Mutating a minibinder against a PAAR-like protein

The target is a PAAR-like protein from Pseudomonadota, possibly a single domain of a longer chain. The binding site is mostly loop, with a few strand residues, and the binder is an 80-residue miniprotein. All structures and outcomes here are computed rather than measured, so real binding may differ.

Target sequence: MPGFLLHSGALVTCSHLGTAEPMTVSPQVSVSGQPIVTQTSTYGVTACQLPTVSSGAPPCASASWLCGATQVFSNGAPVLLTDSQSVCAPTGTPLIIGLTQFAVKGQ

Starting binder: SKVYVEMSREEFNAALKENGVDAEINLAPVDPNAPEKGAPPPEDDEDGFLVIKNPDTDEPVGFAVNDKDGQPRYYIYRDQ

Here is the predicted structure of the unmutated complex.
């Protein structure tokens, strides 16, 4: 489905208010002055607040992507969109994409 | 000297590969009048540009932009 391209400066959190940041980016393609990110980028998660939900539960530490764009690619990898699906480890919960940019849509 | 030349989507993507960029860019139209859920308003003209650079030289290859009607337009950097 169409969505806006995700760039490296986008606001992304885990489901438990942790901050998520990409470990790799695609420097050959930029939007809003920021490189885009692809499905192959692992996100690192910090400050996840998960133990407040259940005692001893490990917090989100990283996330990977289940899908990306079907028609936008960089280096053979699908570009990530605002509707791309993710899963955090070890929690199994998705990332939440909040703010990226709203001028360029992919699908 | 170089200028940007408008091309079709297909010509643009072929030109990217000829210029050493392993990317494929097929954009969707943007409705300029529809509010996006939870989206802040666009801030500046820079928000409308998808910039493509050669990964080895960092030199510009082309860009894509949505025009005033929200339609994607594609441009390749070429010698005159």
């Amino acid at each position: 489905m169409p969505g806006f391209l995700l760039h490296s400066g986008a606001l992304v959190t885990c489901s438990h208010l942790g901050t998520a940041e990409p470990m790799t980016v695609s420097p050959q393609v930029s939007v809003s002055g920021q490189p885009i990110v692809t499905q192959t980028s692992t996100y690192g998660v910090t400050a996840c607040q998960l133990p407040t939900v259940s005692s001893g539960a490990p917090p989100c530490a990283s996330a990977s992507w289940l899908c990306g764009a079907t028609q936008v690619f960089s280096n053979g990898a699908p570009v990530l969109l605002t509707d791309s699906q993710s899963v955090c480890a070890p929690t199994g919960t998705p990332l939440i994409i909040g703010l990226t940019q709203f001028a360029v849509k992919g699908q | 000297s170089k200028v940007y030349v408008e091309m079709s989507r297909e010509e643009f993507n072929a030109a990217l590969k000829e210029n050493g960029v392993d990317a494929e860019i097929n954009l969707a139209p943007v409705d300029p009048n529809a509010p996006e859920k939870g989206a802040p308003p666009p801030e500046d003209d820079e928000d409308g540009f998808l910039v493509i650079k050669n990964p080895d030289t960092d030199e510009p290859v082309g860009f894509a932009v949505n025009d005033k009607d929200g339609q994607p337009r594609y441009y390749i950097y070429r010698d005159q």

The site centers on three stretches of the target: Pro27 to Gly33, Gln71 to Gly76, and Phe102 to Gly106. At the start, binder residues Asp22, Glu24 and Asn26 pair backbone to backbone with the target's Asn75, Phe73 and Gln71. Binder Ala28, Val51 and Lys53 do the same with target Lys105, Ser30 and Gln28. Each trial is built on, and compared with, the best design so far, called the parent.

1. One would expect the Leu27→Tyr/Gly48→Leu variant to bind more weakly than the parent. Binder Leu27 originally rests against target Val104, while Gly48, in another loop, only grazes target Ala103 and Val104. The variant cannot be placed reliably on the target. Two larger side chains may crowd this patch, but their effects cannot be separated.

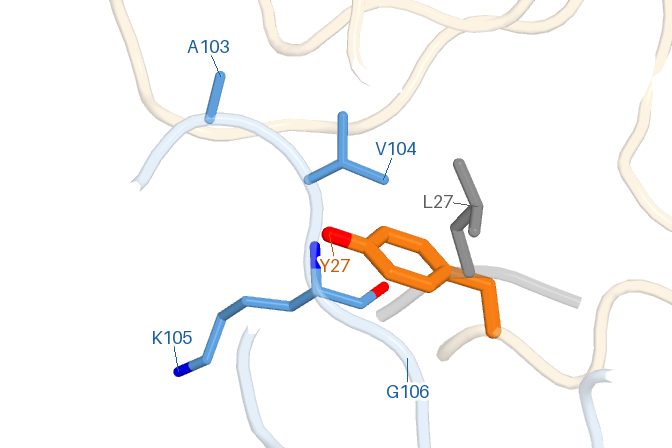
Leu27→Tyr overlaid on the parent's pose, with the old side chain gray, the new one orange and target Ala103 to Gly106 blue. Here and below, any dashes link polar atoms that lie close in one sampled model; the text goes by what most predictions agree on, which may be fewer bonds.

2. With Pro40→Ala/Asp47→Asn on the binder, predicted affinity increases. Pro40 lies against target Leu99 and Phe102, whereas alanine only brushes Phe102. Asp47's hydrogen bond to target Ser32 likewise fades to a light touch with asparagine. Thinner contacts at these two loop positions do not explain the gain. The variant becomes the parent.

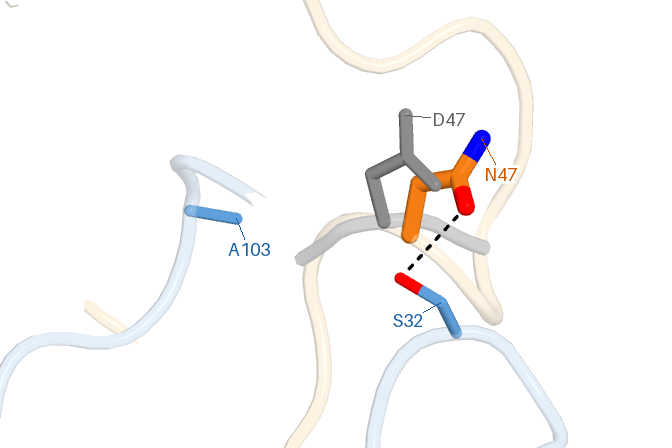
Asp47→Asn with target Ser32 and Ala103.

3. It seems that Leu27→Met/Asn66→Phe is very unfavorable to predicted binding. In the parent, Leu27 meets target Val104, and Asn66, on the fourth strand, skims target Ala103 to Lys105. The variant has no dependable pose. Both mutations affect the same stretch of target, and either could be responsible.

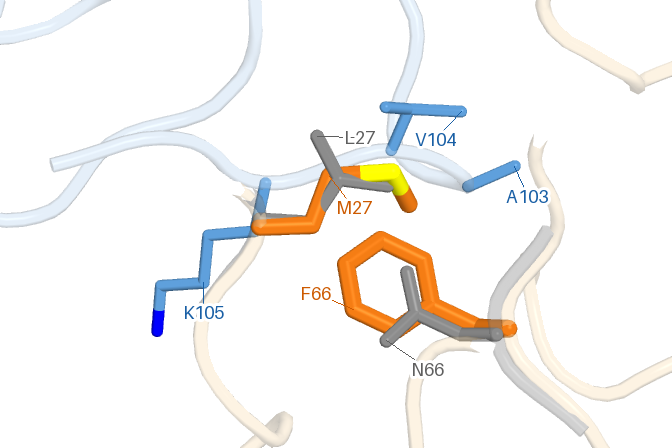
Leu27→Met/Asn66→Phe overlaid on the parent's pose, by target Ala103, Val104 and Lys105.

4. Now, when it comes to Ile25→Leu, modelled binding gets better. Isoleucine, on the binder's second strand, makes only glancing contact with target Gln71 to Phe73. Leucine settles against target Val29, probably because branching farther from the backbone fits this spot better. Elsewhere, binder Asn66 gains a hydrogen bond to the backbone of target Ala103, and binder Ala28 leaves target Gln107. Leu25 is carried forward.

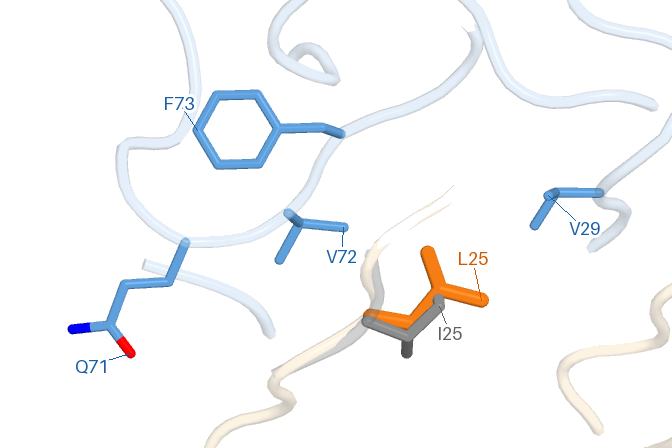
Ile25→Leu among target Val29, Gln71, Val72 and Phe73.

5. The Pro29→Asn/Leu50→Thr variant would be expected to bind far more weakly than the parent. The binder's loop residue Pro29 hardly reaches target Lys105, but Leu50, on the third strand, nestles among target Val29, Val31 and Val104. No reliable pose emerges for the variant. A short, polar threonine plausibly suits those valines poorly, though Asn29 may contribute too.

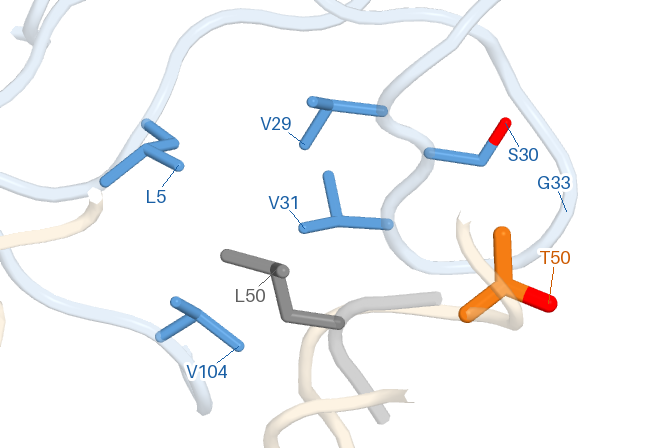
Leu50→Thr overlaid on the parent's pose, near target Val29, Val31 and Val104.

6. With Ala23→Arg/Leu27→Val, computed affinity falls steeply. In the parent, second-strand Ala23 sits lightly against target Gln28, Val29, Phe73 and Ser74, and Leu27 covers target Val104. The variant's placement is uncertain. Arginine may be too bulky, valine too short, or both.

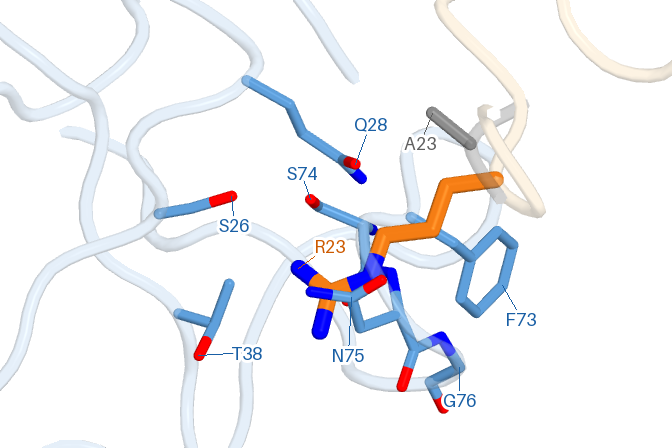
Ala23→Arg overlaid on the parent's pose, near target Gln28, Phe73 and Ser74.

7. Placed in the parent, Glu24→His/Phe49→Ala appears favorable to predicted binding. His24 keeps the second strand's backbone hydrogen bond to target Phe73 and adds packing against that residue, as might suit a ring beside a ring. Loop position 49 only skirts target Ser30 to Ser32 and Val104 with either side chain. Binder Ala28 also regains contact with target Gln107. Both mutations are kept, with neither credited alone.

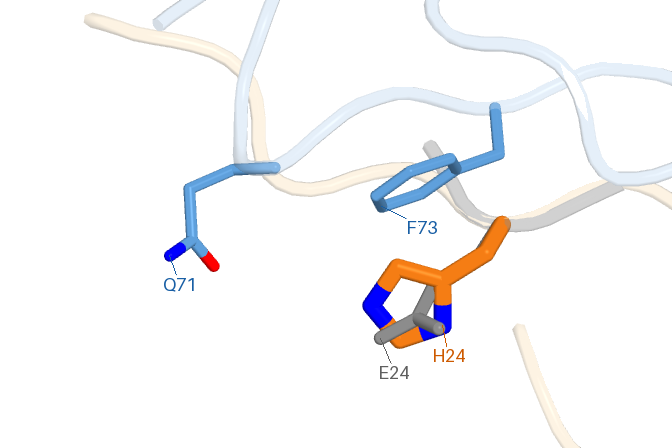
Glu24→His beside target Gln71 and Phe73.

8. As for Val51→Phe, binding is predicted to improve. Both residues make the same backbone hydrogen bond from the third strand to target Ser30, while nearby binder Lys53 gains packing against target Gln28. The ring has no new target contact of its own, so the benefit may be indirect, perhaps through how the strand sits. This is the new parent.

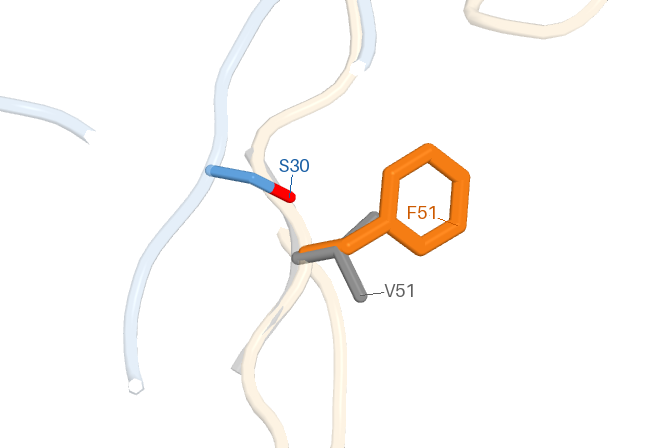
Val51→Phe next to target Ser30.

9. One would expect the Leu50→Pro variant to bind much more weakly. Proline still reaches target Val31 and Val104 but loses leucine's contact with Val29, and binder Ala39 comes off target Phe102. Incomplete coverage of the valines is a likely cause, and proline may also distort the strand.

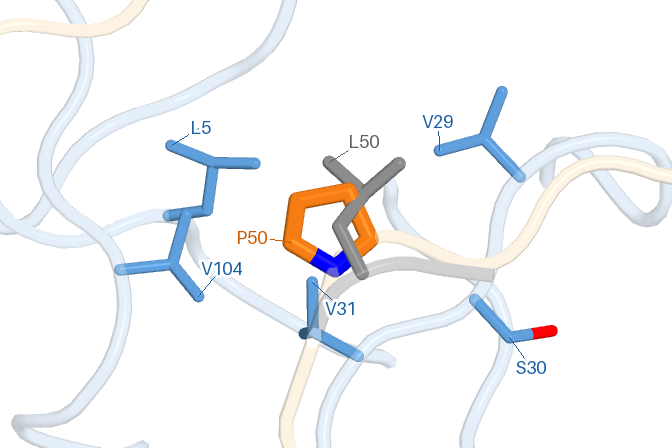
Leu50→Pro with target Leu5, Val29, Ser30, Val31 and Val104.

10. With Ala39→Ser on the binder, predicted affinity roughly matches the parent's. Alanine in this loop leans on target Phe102, whereas serine has no persistent target contact, so that small hydrophobic touch looks dispensable. The parent stays as it is.

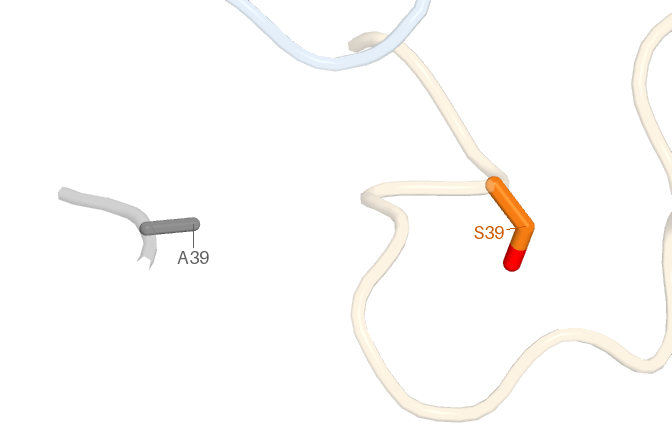
Ala39→Ser, with the parent overlaid on the variant's pose.

11. It seems that Glu46→Gln is of little consequence for modelled binding. The loop glutamate lies against target Ser32 and Gly33 and hydrogen-bonds to the Gly33 backbone. Glutamine holds neither contact, and binder Ala39 loses target Phe102. The hydrogen bond may be worth little because water can replace it. Glu46 stays.

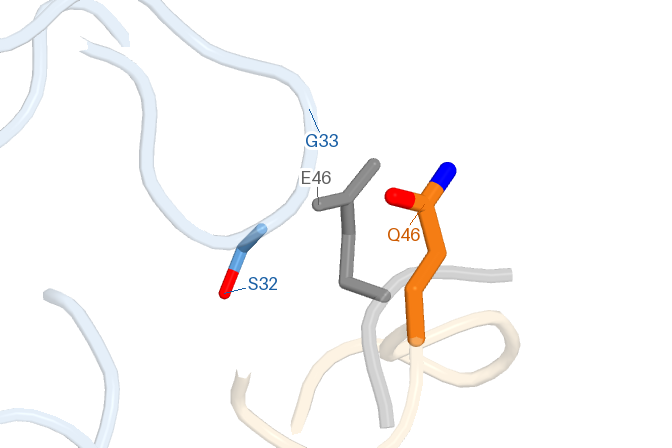
Glu46→Gln near target Ser32 and Gly33.

12. When it comes to Gly48→Val, computed binding stays about where it was. Glycine's faint contact with target Ala103 and Val104 goes, as does that of binder Ala39 with target Phe102, and valine finds no steady partner. The loop apparently tolerates this side chain without profiting from it, and the mutation is not kept.

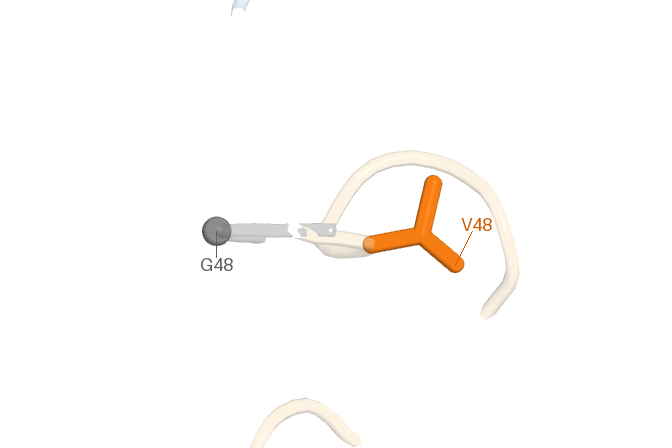
Gly48→Val, with the parent overlaid on the variant's pose.

13. The Ala49→Val variant is expected to bind about as tightly as the parent. Either residue merely brushes target Ser30 to Ser32 and Val104, so the added bulk brings no real packing. Binder Ala39 again slips off target Phe102. Ala49 remains.

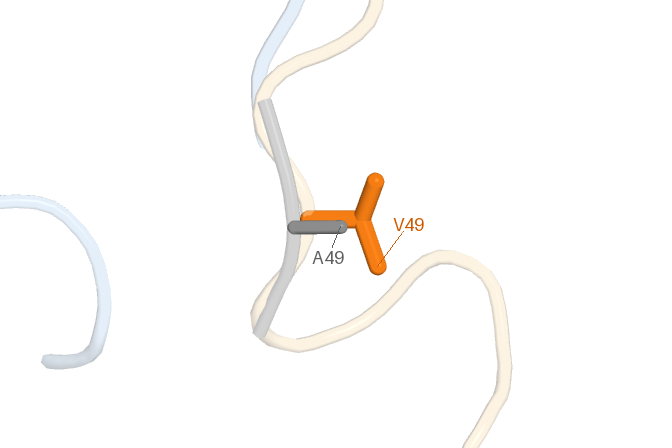
Ala49→Val, with no target residue close enough to draw.

14. With Lys53→Trp, predicted affinity drops sharply. Lysine, on the third strand, pairs with the backbone of target Gln28 and rests against that residue. The variant binds in a different pose, where tryptophan hydrogen-bonds to the backbones of target Phe102 and Ala103 and lies against Lys105. These contacts apparently fail to make up for the original arrangement, which the large ring may disfavor.

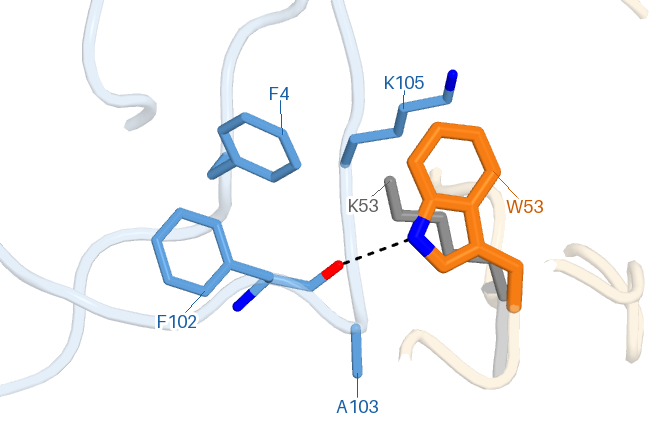
Lys53→Trp with target Phe4, Phe102, Ala103 and Lys105, the parent overlaid on the variant's pose.

15. Placed in the parent, Leu27→Lys looks highly unfavorable to predicted binding. Leucine gives target Val104 a nonpolar partner, and with lysine there is no trustworthy pose. This mutation isolates position 27 and suggests that a charge is unwelcome there. The tyrosine, methionine and valine variants hint that shape matters too, though each carries a second mutation.

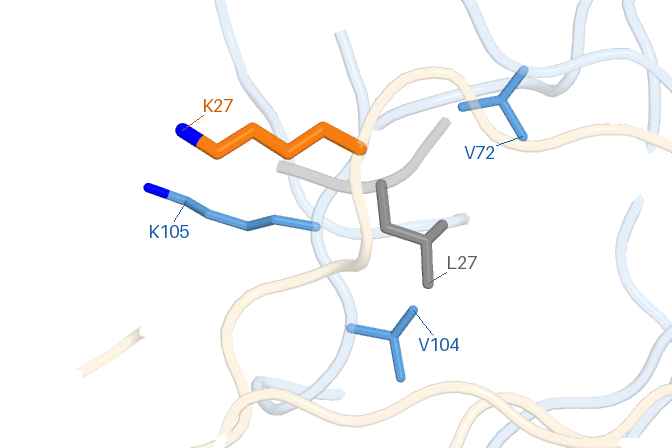
Leu27→Lys overlaid on the parent's pose, by target Val72, Val104 and Lys105.

16. Now, for Ala23→Ser/Ala39→Ser, modelled binding gets worse. Ser23 turns alanine's light contacts into hydrogen bonds with target Gln28 and Ser74, while Ser39 loosens the contact with target Phe102. Since Ala39→Ser alone is about neutral, Ser23 is the likelier cause. Its hydrogen bonds may not repay the cost of stripping water from the hydroxyl.

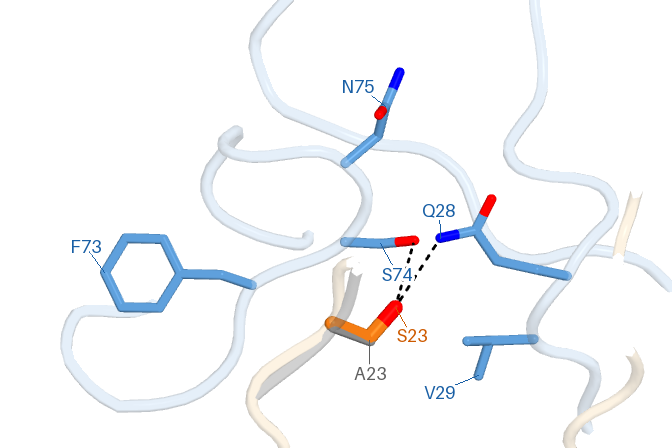
Ala23→Ser among target Gln28, Val29, Phe73, Ser74 and Asn75.

17. One would expect the Val30→Leu variant to bind about as well as the parent. The longer loop side chain keeps valine's contact with target Lys105 and reaches Ala103 too, while binder Ala39 loses target Phe102. The extra reach brings no net gain, and Val30 is retained.

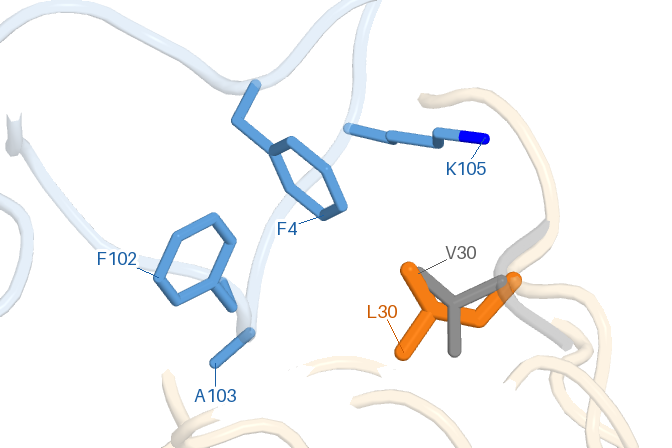
Val30→Leu with target Phe4, Phe102, Ala103 and Lys105.

18. With Ala28→Glu on the binder, computed affinity is essentially unchanged. Glutamate preserves this loop's backbone hydrogen bond to target Lys105 and its packing against Lys105 and Gly106. It also touches and hydrogen-bonds to target Gln107, which may be too exposed at the chain's end to count for much. The parent keeps alanine.

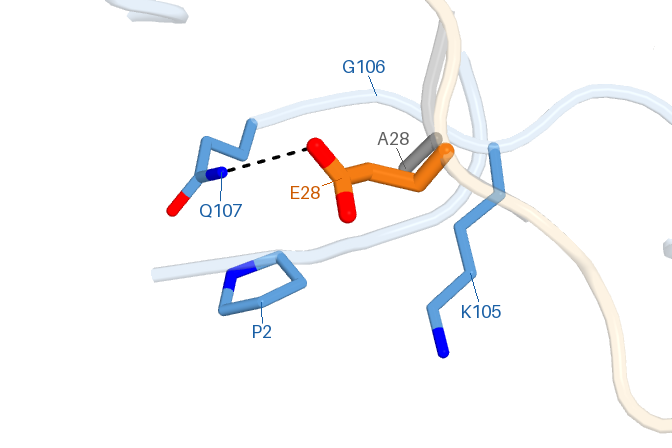
Ala28→Glu beside target Pro2, Lys105, Gly106 and Gln107.

19. It seems that Ala28→Pro/Ala49→Val is strongly unfavorable to predicted binding. The variant cannot be positioned with confidence. Position 49 is peripheral and Ala49→Val alone changes little, which points to Pro28. Proline has no amide hydrogen and restricts the backbone, so it probably disrupts the pairing with target Lys105 that alanine and glutamate both allow.

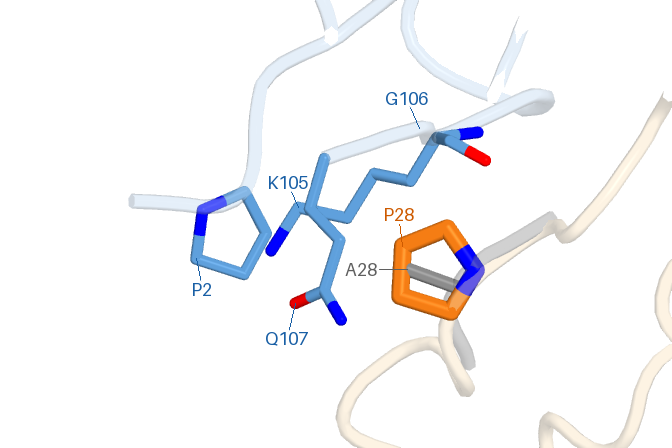
Ala28→Pro overlaid on the parent's pose, near target Lys105, Gly106 and Gln107.

The best design overall comes from trial 8 and is predicted to bind far better than the start. It carries Glu24→His/Ile25→Leu/Pro40→Ala/Asp47→Asn/Phe49→Ala/Val51→Phe.

Final binder: SKVYVEMSREEFNAALKENGVDAHLNLAPVDPNAPEKGAAPPEDDENGALFIKNPDTDEPVGFAVNDKDGQPRYYIYRDQ

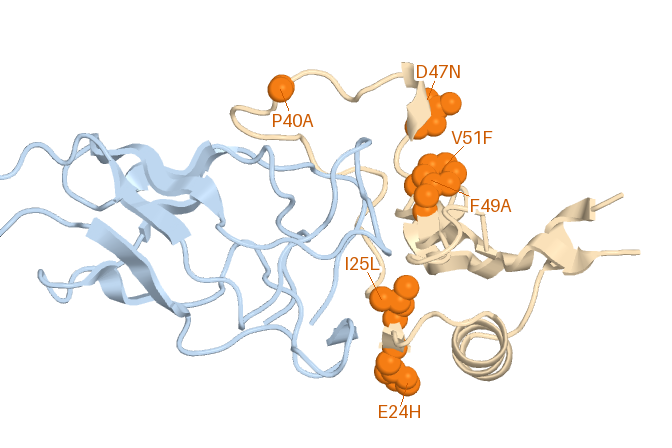
The final complex, with the target pale blue, the binder pale orange and the side chains that differ from the start as orange spheres.

For this target, the predictions favor an interface built on backbone pairing: binder positions 22, 24 and 26 with target Asn75, Phe73 and Gln71, position 28 with Lys105, and positions 51 and 53 with Ser30 and Gln28. Alongside that, they favor leucines at binder positions 25, 27 and 50, which together cover target Val29, Val31 and Val104. A small nonpolar alanine suits position 23, phenylalanine suits 51 and lysine suits 53. Histidine at 24 packs against target Phe73, though its benefit is seen only together with binder Ala49.

The binder's loop positions 30, 39, 46, 48 and 49 accept the single mutations tried with little predicted effect. The predictions argue against proline at 28 or 50, lysine at 27, tryptophan at 53 and, less certainly, polar residues at 23 or 50.